The binder covers a patch of interleukin-4 from notothenioid fish where short helices, loops and strands meet. The patch offers exposed methionines, a histidine and a phenylalanine, bordered by asparagines, a glutamate and lysines. The binder is a 63-residue minibinder with three helices. Every structure here is computed, and every outcome is inferred from those models rather than measured.

Target sequence: MKNFNTQYLMVLMMIEMVYSAPHSKNLMKQIREETVNLLESKNMILHMFVPMTTITDCPRNVFCLAEKALKMPNNTEFLNFTDKLARQLSQYNQNHSFPCTLNTNEKIKLVKLLKDLKDCADKMCNLQ

Starting binder sequence: MSSAPIEGETVADRYDRLFQAIYRVVMARGEPTEEDFRFLDSLEDGGEADVEALERRLEKLRA

Here is the predicted structure of the unmutated complex.
Amino acid sequence: MKNFNTQYLMVLMMIEMVYSAPHSKNLMKQIREETVNLLESKNMILHMFVPMTTITDCPRNVFCLAEKALKMPNNTEFLNFTDKLARQLSQYNQNHSFPCTLNTNEKIKLVKLLKDLKDCADKMCNLQ
Amino acid sequence: MSSAPIEGETVADRYDRLFQAIYRVVMARGEPTEEDFRFLDSLEDGGEADVEALERRLEKLRA
Repeated sequence: MKNFNTQYLMVLMMIEMVYSAPHSKNLMKQIREETVNLLESKNMILHMFVPMTTITDCPRNVFCLAEKALKMPNNTEFLNFTDKLARQLSQYNQNHSFPCTLNTNEKIKLVKLLKDLKDCADKMCNLQ
Repeated sequence: MSSAPIEGETVADRYDRLFQAIYRVVMARGEPTEEDFRFLDSLEDGGEADVEALERRLEKLRA
């Protein structure tokens, strides 16, 4: 009987993890906040190019595209700068699978990707 | 270290290598200057012209 409450609480916590709607809103807010933090840092890395196109309509797979684009550069300073955002995107994409393929023939500056990503994250956070 | 082209290197790989070299020189001296950011703002698409601009900038920084 004394361990029954612990087992019940663990089941409730796992049920909450399965119903991820509140979790998705919090994670999208974190993605938005980290994107803003990077933009406001004024770091030279913002001027590196990533394999990505300009985003005009926030496609369903935009967060898949962003994750892949942030993981493509083979540059330690870039990867350290974007690490937290890339991990947040990876976590979001594990629960919202919209497969994507990068077009590596087009490039934009990281700063442009982050501005476009912020706009998409804003739209997701403001959905009613 | 070397700014010379590497055999089999793509334009994109050369851009990234030269950008990293500039980044390291600038950061070793402290914070980036307004001139550094004006230069970075001039980069357009990461193509051949930008690679040439990076080569010239790195040469200037090491002089």

At the start, the binder's first helix lays Tyr15 against target Phe49, and Phe19, Tyr23 and Val26 around target Met44, while its Gln20 and Arg24 reach target Glu77. Binder Pro32 and the second helix's Phe37 and Leu40 also meet Met44, and the backbone at binder positions 40 and 43 hydrogen-bonds to target Lys109. Each design makes replacements in the binder and is compared with the reference, the best design up to that point.

The first design changes arginine 24 to tyrosine and leucine 43 to histidine. Arg24 forms a salt bridge with target Glu77, and Leu43, in a loop, bonds through its backbone to target Lys109. Predicted binding is greatly reduced, and no reliable placement of the binder emerges. Tyrosine cannot supply the positive charge that suits Glu77, a plausible cost, though the histidine may contribute too.

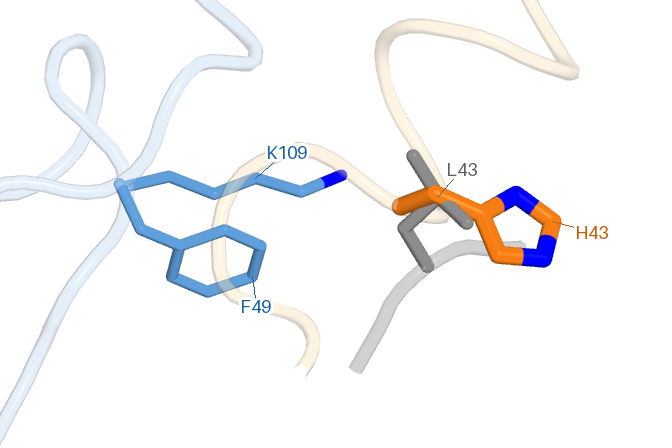
Leucine 43 to histidine, laid onto the earlier design's pose near target Phe49 and Lys109, with the old side chain gray, the new one orange and target residues blue. Throughout, dashed lines are the polar contacts of just the one model drawn; the text counts only contacts that most of the models share.

The next design changes aspartate 16 to asparagine and phenylalanine 19 to valine, both in the first helix. Asp16 grazes target Met48 and Asn75, while Phe19 lies against target Met44, His47 and Met48. This is a better predicted binder and becomes the reference. Asn16 rests on Met48 and hydrogen-bonds to the Phe49 backbone and, through its own backbone, to Asn75. Val19 keeps only Met48, binder Gln20 gains Asn75, and the backbone bonds to target Lys109 disappear. A neutral amide and a smaller neighbor may let the helix settle closer, but their effects cannot be separated.

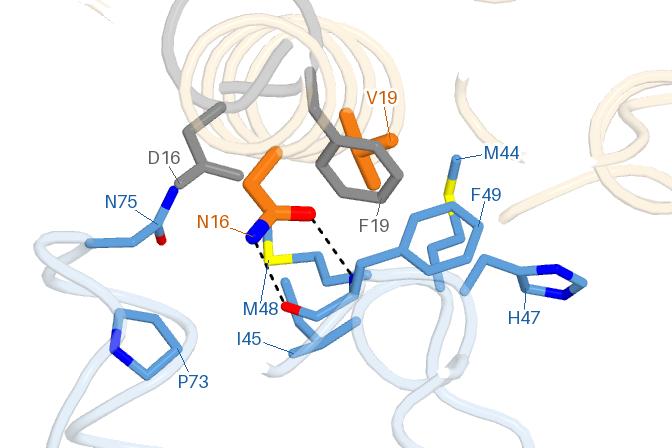
Phenylalanine 19 to valine and aspartate 16 to asparagine, with target Met44, His47, Met48, Phe49 and Asn75.

Changing valine 26 to methionine alters a first-helix residue that touches target Met44. Predicted binding is reduced, and the reference stands. Met26 still meets Met44, but binder Tyr23 trades target Ile45 for target Asn43, and binder Gln20 loses its hydrogen bond to target Glu77. The longer side chain probably nudges the helix out of position, a cost that a regained bond to target Lys109 does not offset.

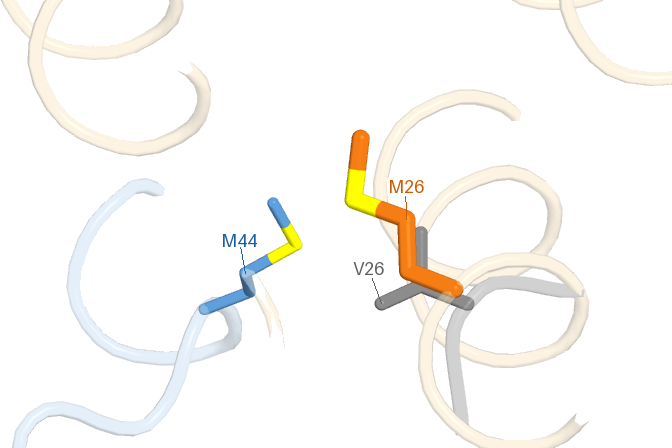
Valine 26 to methionine, beside target Met44.

Another design combines asparagine 16 to valine with leucine 40 to serine. Asn16 engages target Met48, Phe49 and Asn75, and Leu40 sits against target Met44 and His47. The result is a much poorer predicted binder, with no dependable model of the complex. Valine has no side-chain hydrogen bond to offer and serine has little nonpolar surface, so either loss could be responsible.

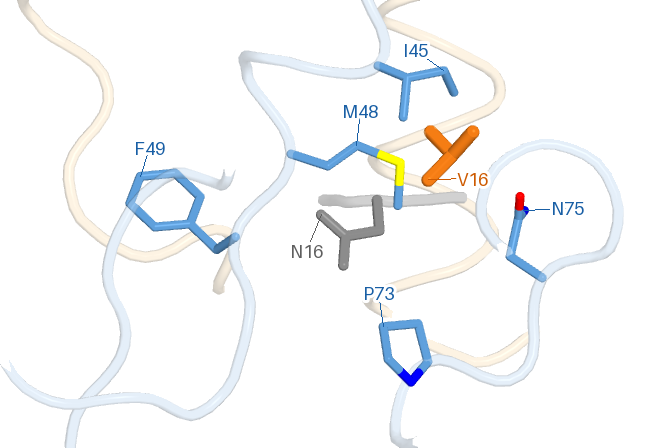
Asparagine 16 to valine, with target Met48, Phe49 and Asn75.

Valine 26 to alanine is paired with phenylalanine 39 to leucine. Val26 touches target Met44, whereas Phe39, in the second helix, has no consistent contact with the target. Predicted binding is improved, and both replacements enter the reference. Neither new residue holds a contact, but the backbone at binder positions 40 and 43 again bonds to target Lys109, while binder Tyr23 slips off target Ile45 and Glu77. Less bulk at 26 may ease the fit, consistent with the methionine result, although Leu39 could matter as well.

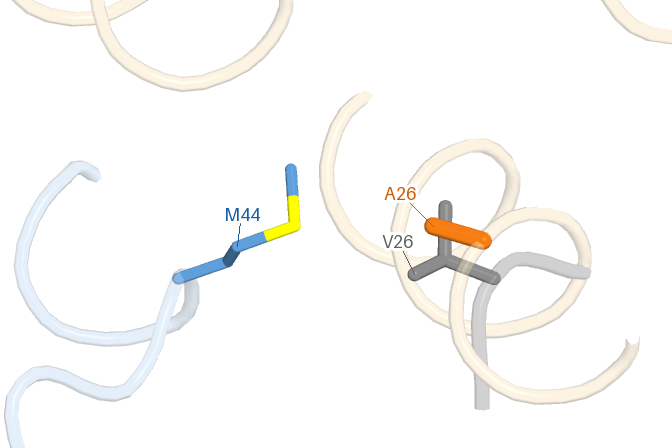
Valine 26 to alanine, beside target Met44.

The following design changes tyrosine 23 to phenylalanine and leucine 43 to tryptophan. Tyr23 lies against target Asn43 and Met44, and binder Leu43 makes its backbone bond to target Lys109. Predicted binding falls sharply, and the binder's position becomes uncertain. The tyrosine hydroxyl may suit the polar rim around Met44, or tryptophan may be too bulky for the loop.

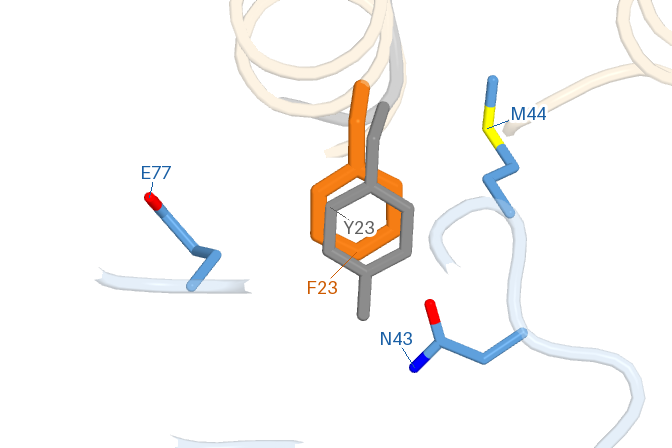
Tyrosine 23 to phenylalanine, with target Asn43, Met44 and Glu77.

Asparagine 16 to glutamate and glutamine 20 to arginine put charges into the first helix. Asn16 touches target Met48 and bonds to the Phe49 backbone, while Gln20 bonds to target Asn75 and rests against Glu77. This design is a far poorer predicted binder. Glu16 keeps Met48 and bonds to Asn75, and Arg20 forms a salt bridge with Glu77, but the Phe49 backbone bond is gone, as is binder Phe37's contact with target Met44. Neutral amides, which both donate and accept hydrogen bonds, seem to suit this area better than the charged pair.

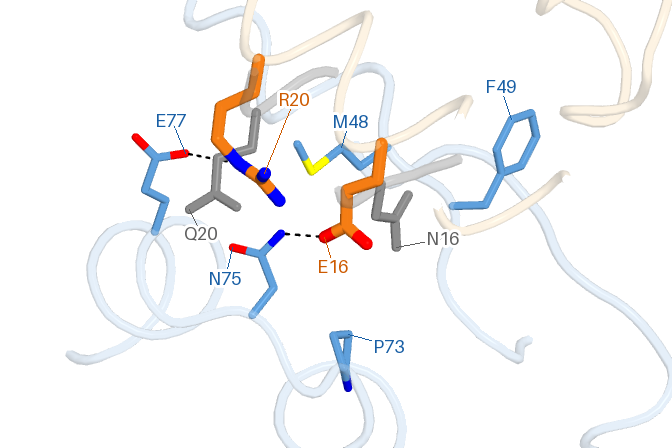
Glutamine 20 to arginine and asparagine 16 to glutamate, with target Met48, Phe49, Asn75 and Glu77.

Next come alanine 12 to methionine and leucine 43 to tyrosine. Ala12, in the first helix, touches target Lys107, and Leu43 bonds through its backbone to target Lys109. Predicted binding is reduced. Met12 spreads across target Phe49, Val50, Pro51, Pro73 and Lys107, and Tyr43 keeps the backbone bond. The contacts do not explain the decline, and the wider footprint brings no net benefit.

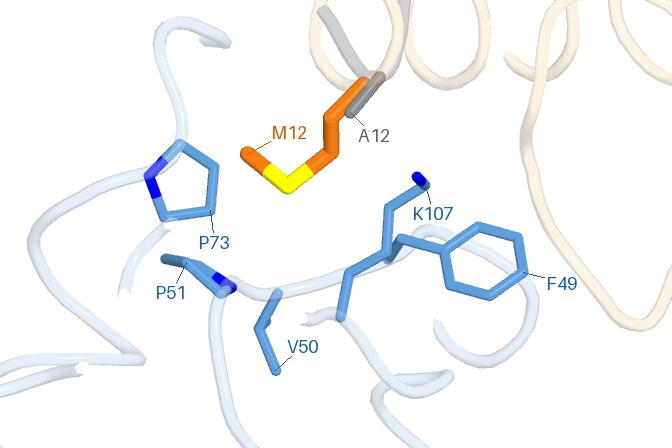
Alanine 12 to methionine, with target Phe49, Val50, Pro51, Pro73 and Lys107.

Aspartate 13 to glutamate comes together with glutamate 55 to alanine. Asp13 brushes target Asn74 from the first helix, and Glu55, in the third, makes no lasting contact. The design is a better predicted binder and takes over as the reference. Neither new residue engages the target, so the contacts leave the gain unexplained. Both replacements generally favor helix formation, which might steady the binder.

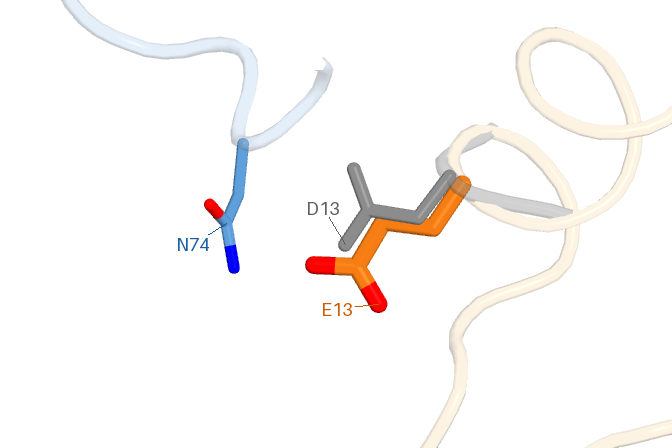
Aspartate 13 to glutamate, near target Asn74.

In the loop after the second helix, a design changes leucine 43 to proline and glycine 46 to arginine. Leu43 makes the backbone bond to target Lys109, and Gly46 lightly touches target Phe49 and Lys107. Predicted binding is strongly reduced, with no trustworthy arrangement of the two chains. Proline constrains the backbone and lacks an amide hydrogen, while arginine brings bulk and positive charge near Lys107. Either could disturb the loop.

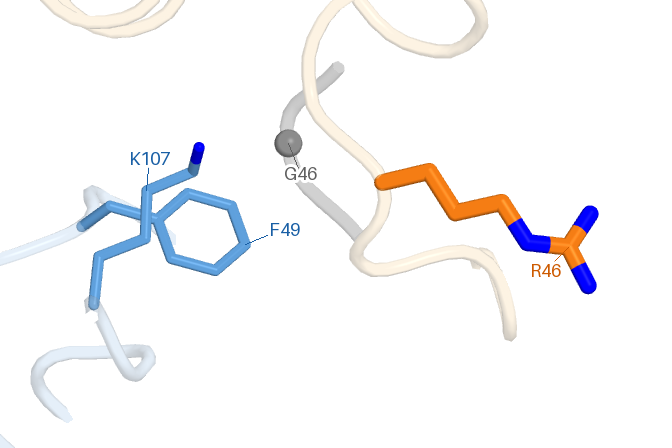
Glycine 46 to arginine, laid onto the earlier design's pose near target Phe49 and Lys107.

Leucine 40 to glutamine is made alone. Leu40 lies against target Met44 and His47, and its backbone bonds to target Lys109. The outcome is a much poorer predicted binder that the model cannot place with confidence. Glutamine is similar in size but polar, so this position appears to need a hydrophobic side chain, in line with the earlier serine design.

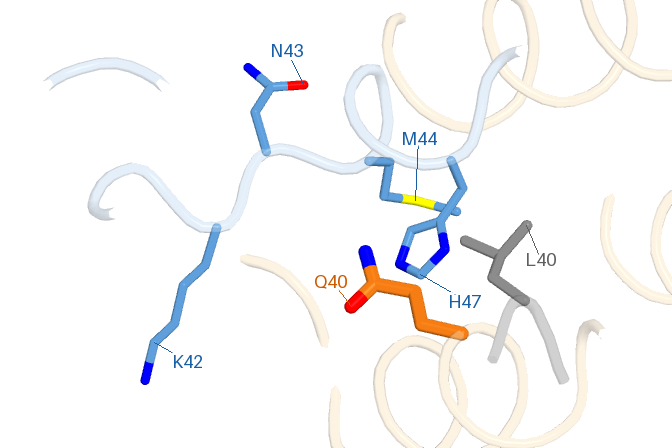
Leucine 40 to glutamine, with target Lys42, Asn43, Met44 and His47.

Tyrosine 23 to histidine is combined with leucine 43 to tyrosine. In this reference Tyr23 touches target Met44 and Glu77, and Leu43 has its backbone bond to target Lys109. Predicted binding is greatly reduced. His23 keeps Met44 but not Glu77, Tyr43 retains the backbone bond, and binder Phe37 picks up target Lys42 and Asn43. The shorter ring may be unable to span both partners, though Tyr43 also appeared in an earlier poorer design and may share the cost.

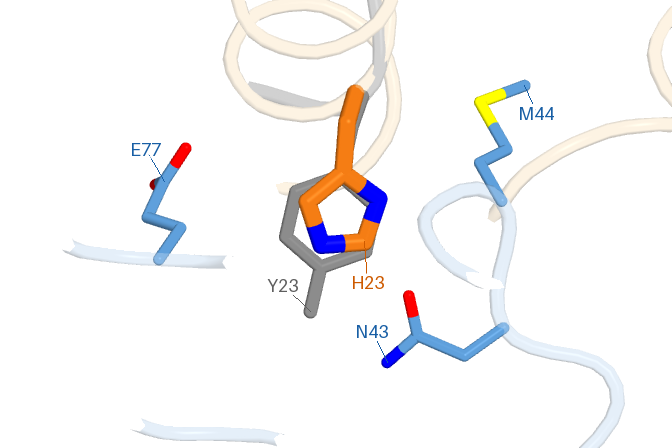
Tyrosine 23 to histidine, with target Asn43, Met44 and Glu77.

A further design changes phenylalanine 37 to methionine and glycine 46 to aspartate. Phe37 rests on target Met44, and Gly46 skims target Phe49 and Lys107. It is a far poorer predicted binder. Met37 only grazes target Lys42 and Met44, Asp46 holds no contact, and the backbone bond of binder Leu40 moves from target Lys109 to His47. A flat ring probably covers Met44 better than a flexible chain does, and the loop may also need glycine's freedom.

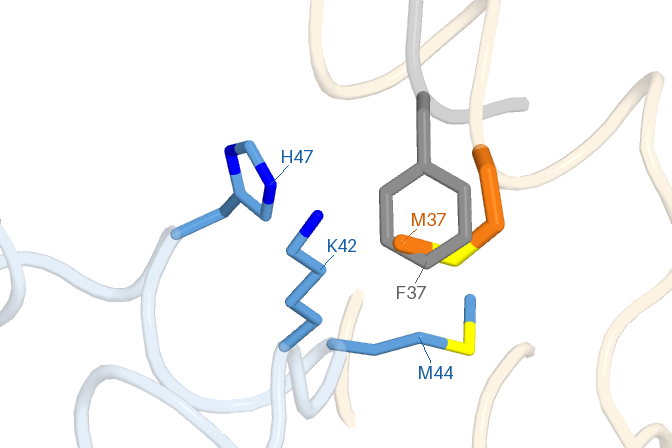
Phenylalanine 37 to methionine, with target Lys42, Met44 and His47.

Aspartate 36 to lysine reverses the charge of a second-helix residue that makes only marginal contact with target Met44. Predicted binding drops steeply. Lys36 now lies against Met44 and binder Phe37 gains target His47, but binder Pro32 loses Met44. The long side chain may displace that loop, or the lost negative charge may have helped organize the start of the helix.

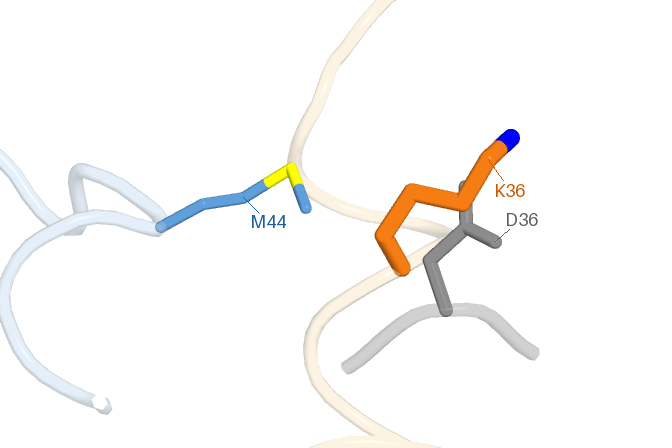
Aspartate 36 to lysine, beside target Met44.

Aspartate 36 to tryptophan is then tried with leucine 40 to phenylalanine. Asp36 grazes target Met44, and Leu40 contacts target Met44, His47 and Lys109. Predicted binding is much reduced. Trp36 makes no stable contact, Phe40 keeps His47 and Lys109 but leaves Met44, and binder Ile22 and Pro32 lose Met44 as well. The added bulk seems to break up the pocket around that methionine, suggesting that shape matters along with hydrophobicity.

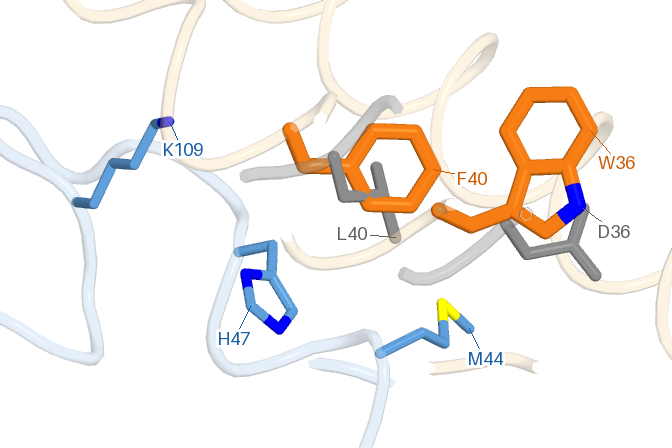
Leucine 40 to phenylalanine and aspartate 36 to tryptophan, with target Met44, His47 and Lys109.

Back in the loop, leucine 43 to phenylalanine accompanies aspartate 45 to glutamate. Leu43 bonds through its backbone to target Lys109, and Asp45 brushes target Phe49 and Lys107. This is a much poorer predicted binder. Phe43 keeps its bond, Glu45 adds a backbone bond to Lys107, and binder Tyr15 bonds to the backbone of target His47. These contacts do not account for the loss, which might arise within the loop itself.

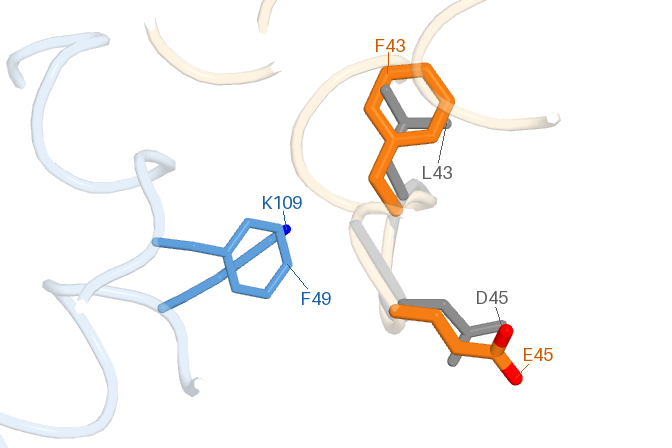
Leucine 43 to phenylalanine and aspartate 45 to glutamate, with target Phe49 and Lys109.

Arginine 57 to tyrosine alters a third-helix position with no regular target contact. Predicted binding is improved, making this design the reference. Tyr57 also stays clear of the target, while binder Tyr23 regains target Ile45. The effect is presumably indirect, perhaps through how the binder's helices sit together.

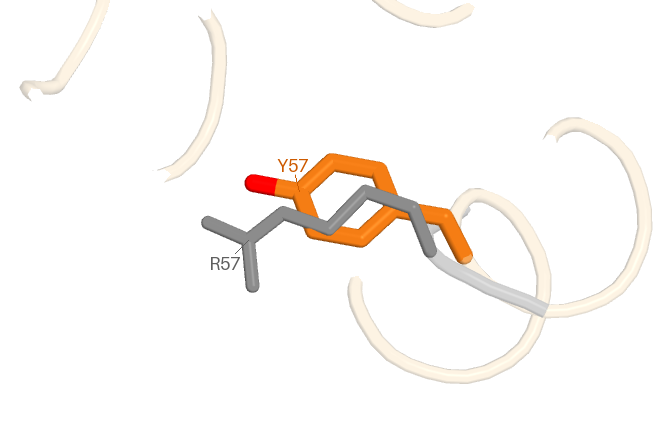
Arginine 57 to tyrosine, with no target residue close enough to be drawn.

In the first helix, glutamine 20 to threonine is paired with isoleucine 22 to tryptophan. Gln20 touches and hydrogen-bonds to target Asn75 and Glu77, and Ile22 lies against target Met44. Predicted binding is sharply reduced. Thr20 keeps the Asn75 bond but merely touches Glu77, and Trp22 still meets Met44. Binder Tyr23 loses target Ile45 and Glu77, and binder Arg24 sits less closely against Glu77. Threonine may be too short to bond to both partners, and tryptophan may push the helix away.

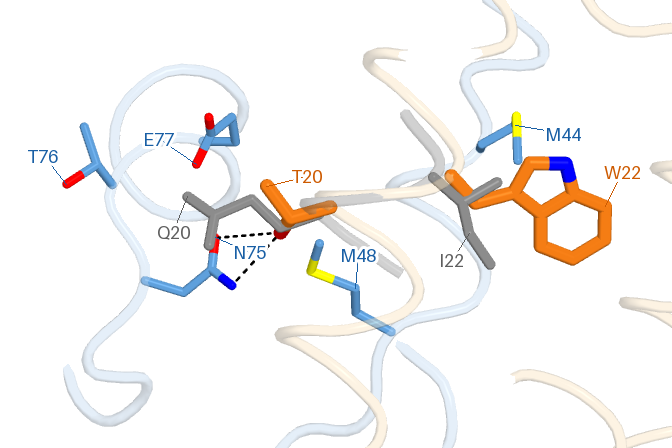
Glutamine 20 to threonine and isoleucine 22 to tryptophan, with target Met44, Met48, Asn75 and Glu77.

Phenylalanine 37 to tyrosine adds a hydroxyl to a ring that rests on target Met44. Predicted binding is essentially unchanged, and the reference keeps its phenylalanine. Tyr37 preserves the Met44 contact and hydrogen-bonds to the backbone of target Lys42. The ring appears to do the work, with the extra bond perhaps only replacing one to water.

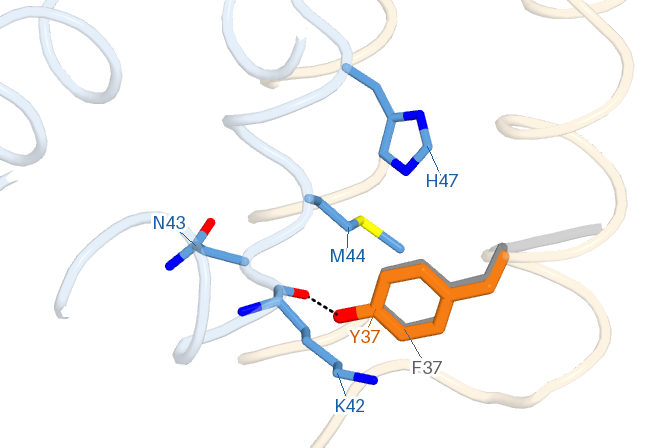
Phenylalanine 37 to tyrosine, with target Lys42, Asn43, Met44 and His47.

The best design overall is the one that introduced arginine 57 to tyrosine. It also carries aspartate 13 to glutamate, aspartate 16 to asparagine, phenylalanine 19 to valine, valine 26 to alanine, phenylalanine 39 to leucine and glutamate 55 to alanine. It is a far better predicted binder than the start, and its interface is modelled with confidence.

Final binder sequence: MSSAPIEGETVAERYNRLVQAIYRVAMARGEPTEEDFRLLDSLEDGGEADVEALARYLEKLRA

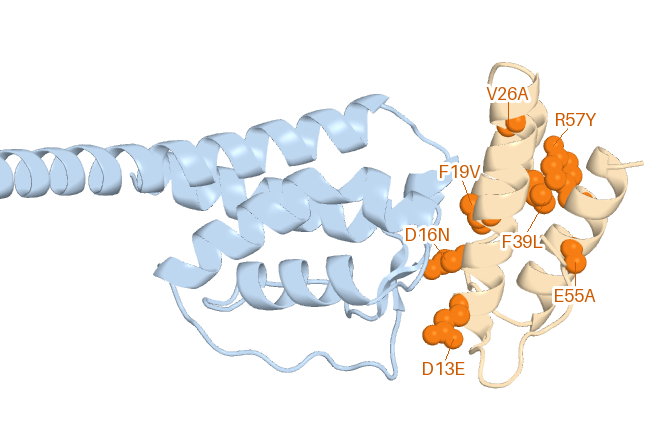
The whole final complex, with the target pale blue, the binder pale orange and the side chains that differ from the start as orange spheres.

For this target, the predictions favor a snug, mostly hydrophobic pocket around its Met44, formed by binder Ile22, Tyr23, Pro32, Asp36, Phe37 and Leu40. The clearest preferences are leucine at 40, aspartate over lysine at 36, and a small residue at 26, with either phenylalanine or tyrosine tolerated at 37. Beside the pocket, the favored design sets binder Val19 against target Met48 and binder Tyr15 against target Phe49.

Along the polar edge, the predictions favor neutral amides at binder positions 16 and 20, facing the target's Phe49 backbone, Asn75 and Glu77, with binder Tyr23 and the positive Arg24 also reaching Glu77. Target Lys107 and Lys109 are held by the binder's backbone at Leu40, Leu43 and Gly46. Every design that changes Leu43 or Gly46 is a poorer predicted binder, though each carries a second replacement. The predictions argue against a polar residue at 40, extra bulk around Met44, charges in place of the two amides, and counting on added contacts alone. They also favor exploring positions away from the interface, where a replacement can help without touching the target.